The binder, a nanobody, covers a patch of helices and adjoining loops on an anti-anti-sigma factor from Actinoplanes. This surface mixes hydrophobic side chains with polar and charged ones.

Target sequence: MTTLHVRGEVDLTNRDAFEAAIASRVDTGHDLAIDLSKLTFIDAGGLRALARAAARLEGQGRLLRLSGPSRHLRRLLVLVGLAHLMV

Starting binder: QVQLQESGGGLVQAGGSLRLSCAGSGRFSGIVAMAWFRQAPGKEREFVSSIIWSDGDTVYRDSVKGRFTIARDNAANAVYLQMNSLKPEDTAVYYCAAIEYVDAKEYWGQGTQVTVSS

Predicted starting complex, target first:
């Protein structure tokens, strides 16, 4: 399992970098863990990036796991159908 | 501030189809996603499908992939669920939900009954 640590905010100013970091880890062929414990804000585009990453990994028989999301992000994840990714 | 009303439920034979509608009223400017959930008697409410409001990206529960399709109409503040190849295990009250990004505030409709007979 490879791990990506995310800090601060995910928004329009850095979303491309966030997606690239995910993609480089998806390309390793391992399961992916994303540590969200230092993430303070994520916009709709960032949520989409997580959803797309989960779908790609599931399609390959691999896992995406999300650790340490804030209460706010956890509620967003539940309502968009990504609750099963949380650890 | 947002109110949701589901419609389109009913009784259908296994293998049949239904289309659910969810009409929203109120202020939708902060809504990030809309979703369908369902609850069968004696069970917990479970996720069915969601759609990101701004770009239309979708998520489906595994058991409905390929059978159900969620769609949105941003101008009408509406979301739909086309349900094909229905099975008795799809029998439930179906709820529409909208989530506001700020504070992850949830808005829920009152539900519409879907009954699939074998």
């Amino acid at each position: 399992m490879t791990t990506l640590h995310v800090r601060g905010e995910v928004d329009l100013t850095n979303r491309d970098a966030f997606e690239a970091a995910i993609a480089s880890r998806v390309d390793t062929g391992h399961d992916l863990a994303i540590d969200l414990s230092k993430l303070t804000f994520i916009d709709a585009g960032g949520l989409r990036a997580l959803a797309r990453a989960a779908a790609r990994l599931e399609g390959q028989g691999r896992l995406l796991r999300l650790s340490g999301p804030s209460r706010h992000l956890r509620r967003l994840l539940v309502l968009v159908g990504l609750a099963h990714l949380m650890v | 501030q947002v109110q949701l009303q589901e419609s389109g439920g009913g009784l259908v034979q296994a293998g049949g189809s239904l289309r659910l509608s969810c009409a929203g009223s109120g202020r939708f400017s902060g809504i990030v996603a809309m979703a369908w959930f369902r609850q069968a008697p004696g069970k917990e409410r479970e996720f069915v499908s969601s759609i990101i409001w701004s770009d239309g990206d979708t998520v489906y529960r595994d058991s409905v992939k390929g059978r159900f399709t969620i769609a949105r109409d941003n101008a009408a503040n509406a979301v739909y669920l086309q349900m094909n190849s229905l099975k008795p295990e799809d029998t439930a009250v179906y709820y529409c939900a909208a989530i506001e990004y700020v504070d992850a505030k949830e808005y829920w409709g009152q539900g519409t009954q879907v009954t699939v007979s074998s």

Every structure here, and every gain, loss or standstill in binding, is a computed estimate rather than a measurement. Residues are numbered sequentially along each chain, not by an antibody scheme. Swaps are always in the binder and are made on the incumbent, the best design so far.

## Design 1

Q: The starting binder has no reliable pose, so its contacts are unknown. Is I52->P/Y101->L, in CDR2 and CDR3 respectively, predicted to strengthen binding?

A: No, predicted binding gets weaker. There is still no dependable pose, so contacts cannot explain the decline. The starting binder remains the incumbent.

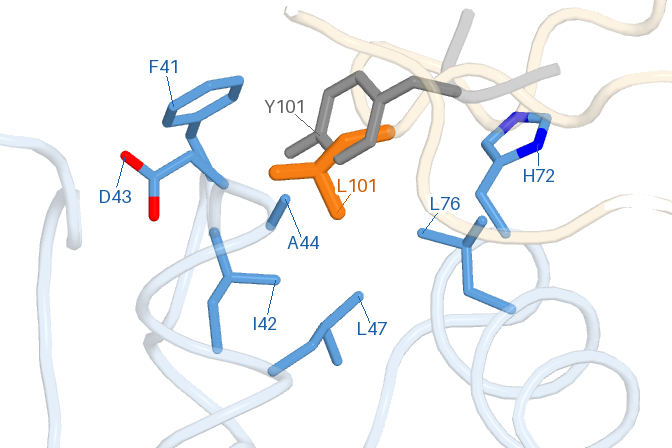
Y101->L near target F41, D43 and H72, with the old side chain gray, the new one orange and target residues blue. The close-ups each come from a single predicted structure, whose polar contacts are dashed; the text goes by what most predictions agree on, which may be fewer bonds.

## Design 2

Q: Neither Y101 nor V102, both in CDR3, has established contacts. What does Y101->Q/V102->R do to predicted binding?

A: It strengthens it greatly, and both swaps carry forward. A credible pose appears: Q101 rests against target F41 and D43, and the backbones of Q101 and R102 hydrogen-bond to target H72. Slim, polar glutamine may suit this partly charged spot, though neither swap is isolated.

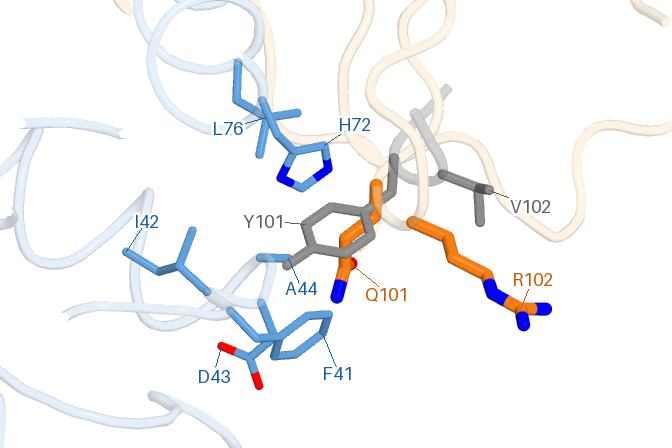
Y101->Q/V102->R beside target F41, D43 and H72.

## Design 3

Q: In CDR3, the R102 backbone hydrogen-bonds to target H72, and E106 forms a salt bridge with target R75. Classify the modelled effect of R102->P/E106->P on binding as increased, decreased or unchanged.

A: Decreased, sharply. P102 touches target F41 and P106 touches target L79, but the polar links vanish and binder I99 leaves target R75 and L76. Proline lacks a backbone NH and restricts the chain, so it probably distorts the loop.

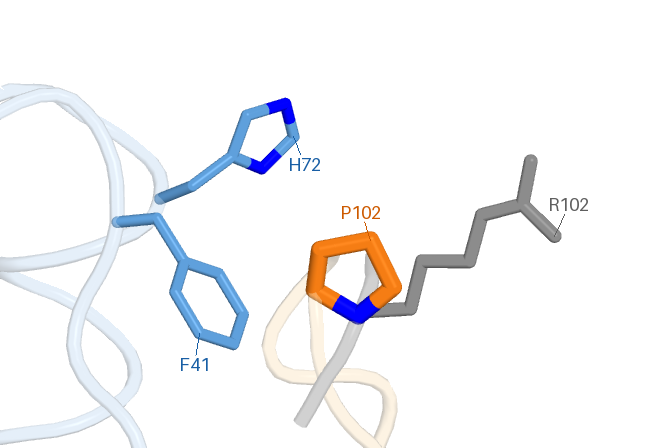
R102->P beside target F41 and H72.

## Design 4

Q: In CDR2, S50 sits against target V80 and hydrogen-bonds to its backbone, while D55 pairs with target R48. Predicted verdict on S50->F/D55->A?

A: Strongly detrimental, with no reliable pose left. Phenylalanine cannot make serine's hydrogen bond and may be too bulky, while alanine gives up the salt bridge.

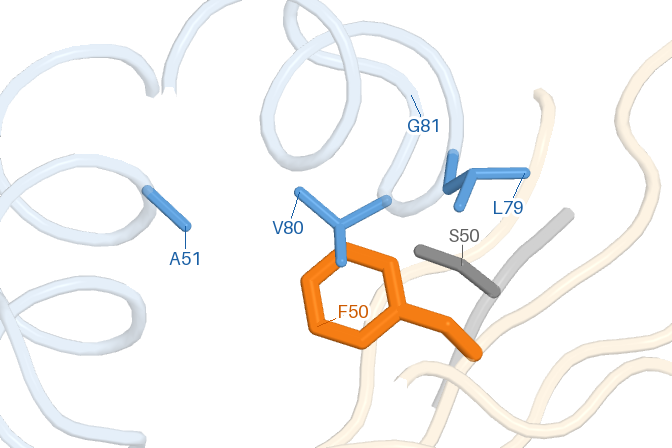
S50->F near target L79, V80 and G81.

## Design 5

Q: Binder S50 bonds to the backbone of target V80, and binder E106 pairs with target R75. How would modelled binding shift with S50->D/E106->Y?

A: It would likely weaken a great deal, and the pose becomes uncertain. Aspartate may bury a charge against a hydrophobic surface, and tyrosine cannot form the salt bridge.

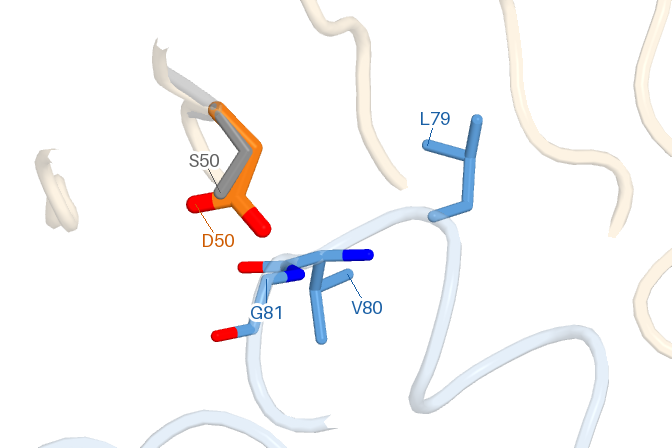
S50->D, overlaid on the earlier pose, near target L79, V80 and G81.

## Design 6

Q: In CDR2, S50 contacts target V80, while D57 lies against target R48 and forms a salt bridge with target R52. Is S50->Q/D57->F expected to strengthen binding?

A: No, predicted binding gets far weaker, with no trustworthy pose. Glutamine can hydrogen-bond but may be too long for serine's place. The aromatic ring at 57 could also contribute.

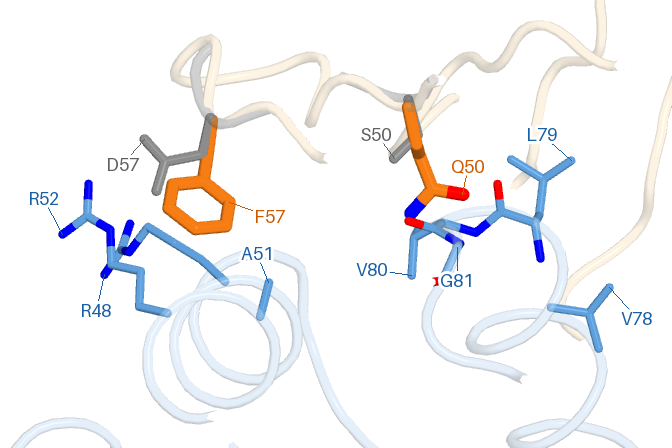
S50->Q/D57->F, overlaid on the earlier pose, near target R48, R52 and V80.

## Design 7

Q: A33 in CDR1 grazes target L79 and V80. A104 in CDR3 nestles against target H72, R75 and L76, its backbone bonding to the histidine. What does A33->L/A104->Y do to computed binding?

A: It weakens it severely, and no clear pose survives. Both swaps add bulk, and tyrosine in particular may not fit where alanine already lies close to the target.

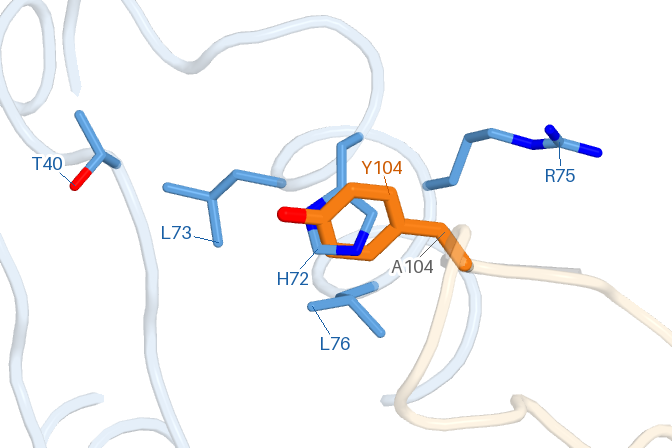
A104->Y, overlaid on the earlier pose, near target H72, R75 and L76.

## Design 8

Q: A35 in CDR1 touches target L79, and V59 in CDR2 touches target G81. Is predicted binding increased, decreased or unchanged by A35->F/V59->T?

A: Decreased, by a wide margin, with no dependable pose. Phenylalanine may crowd the target leucine, or threonine's hydroxyl may sit poorly in a nonpolar contact.

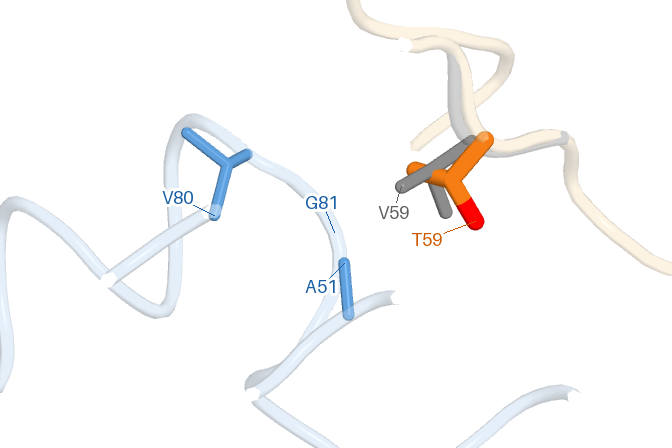
V59->T, overlaid on the earlier pose, near target A51, V80 and G81.

## Design 9

Q: Binder S50 bonds to target V80, and binder Q101 contacts target F41, D43 and H72. Computed verdict on S50->N/Q101->F?

A: Very detrimental, and the model cannot place the binder reliably. Even asparagine may be too large at 50. Phenylalanine also returns a ring to 101, where the unposed starting binder had tyrosine.

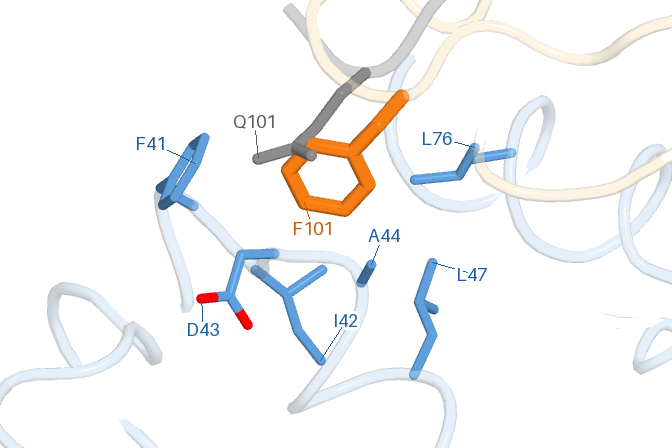
Q101->F near target F41, D43 and A44.

## Design 10

Q: In CDR3, I99 lies against target R75, L76 and L79, while D103 only brushes target H72. How would predicted binding shift with I99->L/D103->T?

A: It would likely weaken greatly. L99 keeps the target leucines but loses R75, and T103 still only brushes the histidine. Binder R102 and A104 lose their backbone bonds to target H72, suggesting that these modest swaps shift the loop.

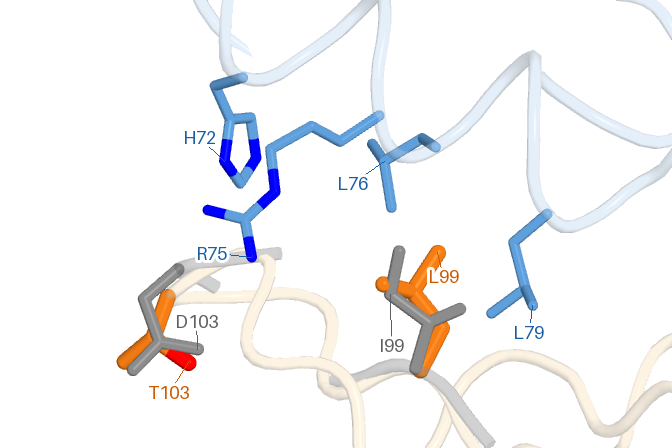
I99->L/D103->T beside target H72, R75, L76 and L79.

## Design 11

Q: In CDR2, D55 forms a salt bridge with target R48, and V59 touches target G81. Does D55->K/V59->I strengthen modelled binding?

A: No, it stays about the same, and the incumbent is kept. K55 merely rests on target R48, while I59 reaches target A51, V80, G81 and L82. Added packing may offset the loss of the salt bridge and of backbone bonds from binder R102 and A104 to target H72.

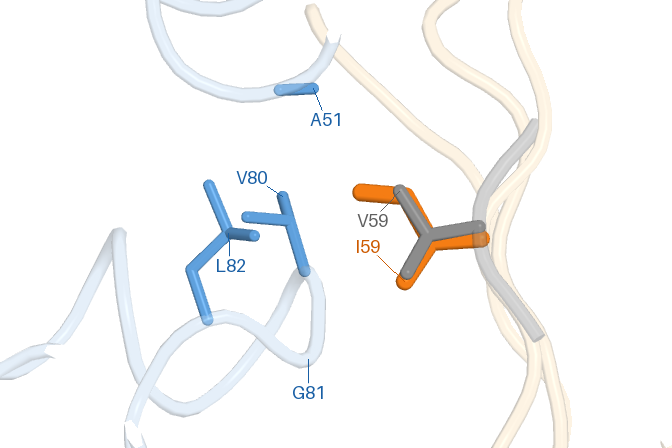
V59->I beside target A51, V80, G81 and L82.

## Design 12

Q: Binder D57 touches target R48 and pairs with target R52, while binder E106 pairs with target R75. What does D57->T/E106->Q do to predicted binding?

A: It strengthens it, making this the incumbent. T57 stays against target R48 and Q106 against target R75, without the salt bridges. Exposed ion pairs often contribute little because water competes for them, but the contacts do not explain the gain.

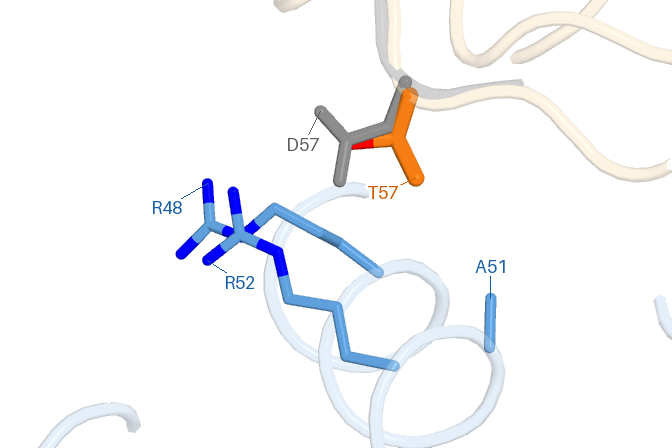
D57->T beside target R48, A51 and R52.

## Design 13

Q: In CDR2, S50 bonds to target V80, and T57 leans on target R48. Classify the predicted effect of S50->D/T57->I on binding.

A: Decreased, heavily, with no reliable pose. Aspartate at 50 has now fared badly with different partner swaps, making it the likelier cause.

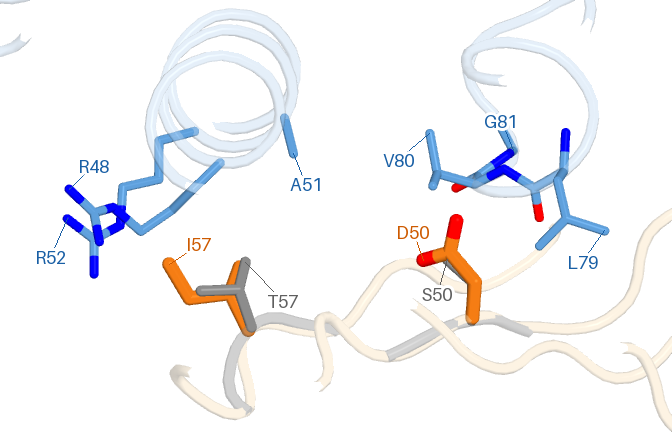
S50->D/T57->I, overlaid on the earlier pose, near target R48, R52 and V80.

## Design 14

Q: A33 in CDR1 barely reaches target L79 and V80, and Q106 in CDR3 rests on target R75. Modelled verdict on A33->V/Q106->E?

A: Beneficial, and both swaps carry forward. V33 settles against target V80, while E106 regains the salt bridge with target R75 and touches L79. Elsewhere, binder F37 meets target V78 and binder I52 meets target A44, though binder A35 and A104 lose contacts. Valine may fill a small gap, but the restored charge could equally be responsible.

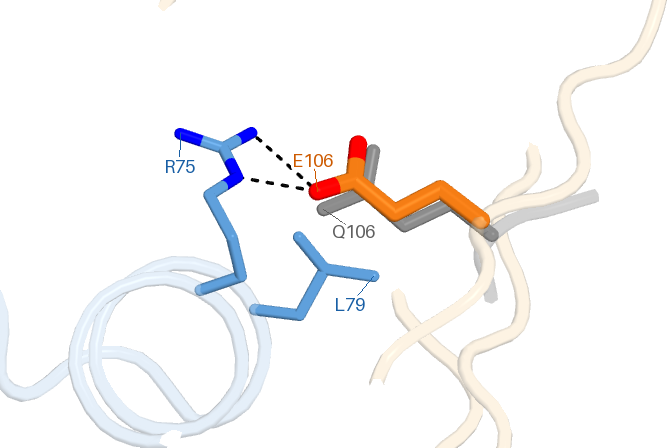
Q106->E beside target R75 and L79.

## Design 15

Q: In CDR2, I52 lies against target A44, L47 and R48, and D55 pairs with that arginine. How would computed binding shift with I52->L/D55->N?

A: It would likely weaken sharply, and the pose is no longer dependable. Since design 11 tolerates losing the salt bridge, leucine's different branching is the stronger suspect, though it is not isolated.

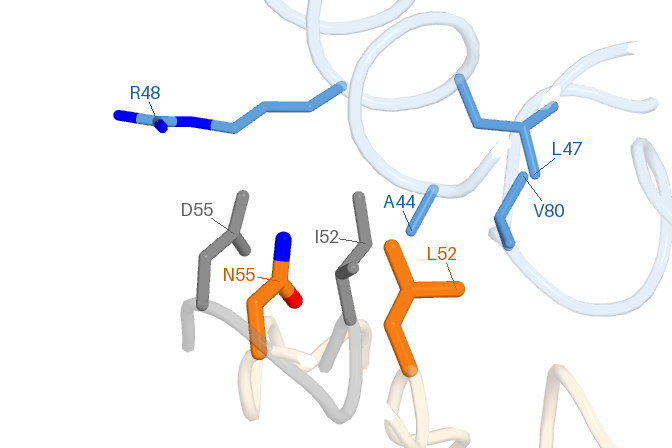
I52->L/D55->N near target A44, L47, R48 and V80.

## Design 16

Q: Binder S50 hydrogen-bonds to the backbone of target V80, and the backbone of binder D103 now bonds to target H72. Is S50->L/D103->T predicted to strengthen binding?

A: No, predicted binding gets much weaker, without a credible pose. Leucine adds bulk and removes serine's hydroxyl. Threonine at 103 also accompanies the drop in design 10, so either swap could matter.

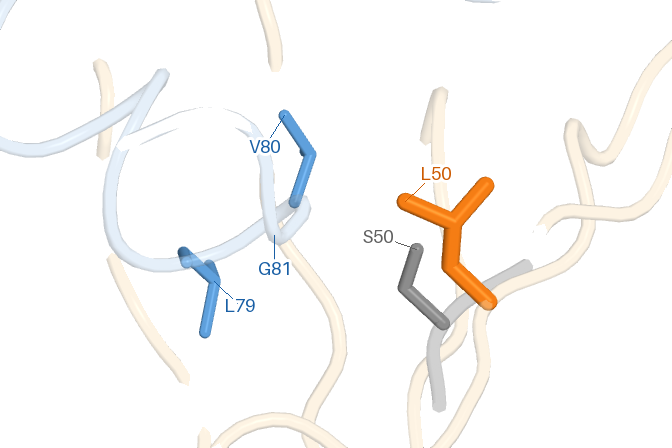
S50->L near target L79, V80 and G81.

## Design 17

Q: V32 in CDR1 touches target A44 and L47, and I52 in CDR2 touches both of those and target R48. What does V32->L/I52->H do to modelled binding?

A: It weakens it greatly. L32 extends to target L76, but H52 trades target L47 and R48 for V80, and binder I99 loses target R75. A flat, polar ring probably fits this helix less well than isoleucine.

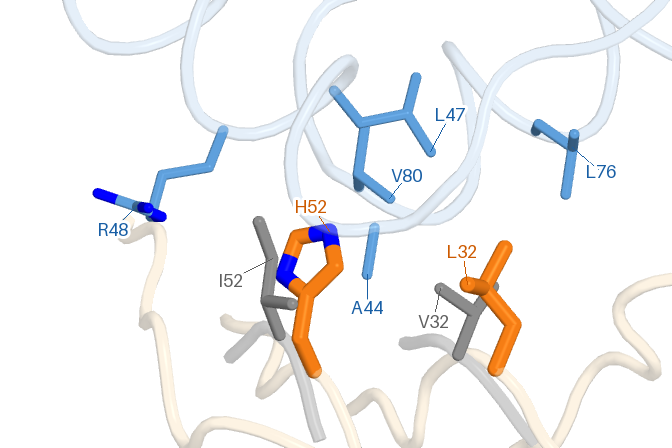
V32->L/I52->H beside target A44, L47, R48, L76 and V80.

## Design 18

Q: S50 in CDR2 bonds to target V80, and I99 in CDR3 lies against target R75, L76 and L79. Classify the computed effect of S50->W/I99->V on binding.

A: Decreased, steeply, with no trustworthy pose. Tryptophan probably overfills serine's place, and the shorter valine may leave a gap against the target helix.

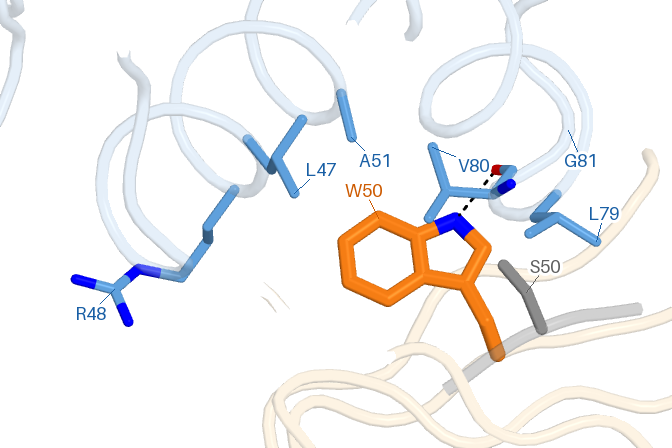
S50->W near target L47, L79, V80 and G81.

## What the target asks of a binder

Design 14 is the best overall, with a confidently modelled interface and far stronger predicted binding than the start. Its net swaps are A33->V/D57->T/Y101->Q/V102->R.

Final binder: QVQLQESGGGLVQAGGSLRLSCAGSGRFSGIVVMAWFRQAPGKEREFVSSIIWSDGTTVYRDSVKGRFTIARDNAANAVYLQMNSLKPEDTAVYYCAAIEQRDAKEYWGQGTQVTVSS

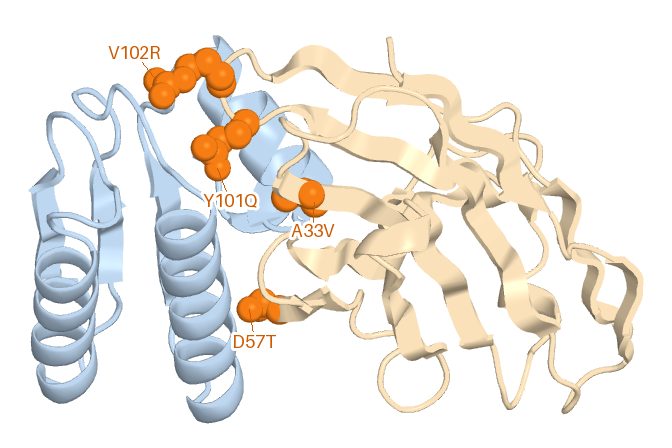
The final complex, with the target pale blue, the binder pale orange and side chains that differ from the start as orange spheres.

Because swaps come in pairs, preferences at single positions are inferences. The predictions favor closely fitting hydrophobic side chains over the target's helices. Binder V32 and I52 cover target A44 and L47, and binder I99 covers target R75, L76 and L79. Binder V33 and framework residues F37 and F47 cover the target stretch from V78 to G81.

They also favor small, polar serine at binder position 50, bonded to the backbone of target V80. Every replacement tried is larger, and each accompanies a lost pose.

In CDR3, the favored combination has Q101 and R102 against target F41, with Q101 bonding to the backbone of target A44, and the D103 backbone and small A104 meeting target H72. Salt bridges appear more negotiable. Binder D55 and E106 pair with target R48 and R75, yet each is absent from a design that holds steady or improves, and neutral threonine serves at binder position 57.

The predictions argue against prolines in CDR3, aromatic rings at binder positions 35, 101 and 104, threonine at 103, and even conservative replacements for binder I52 and I99.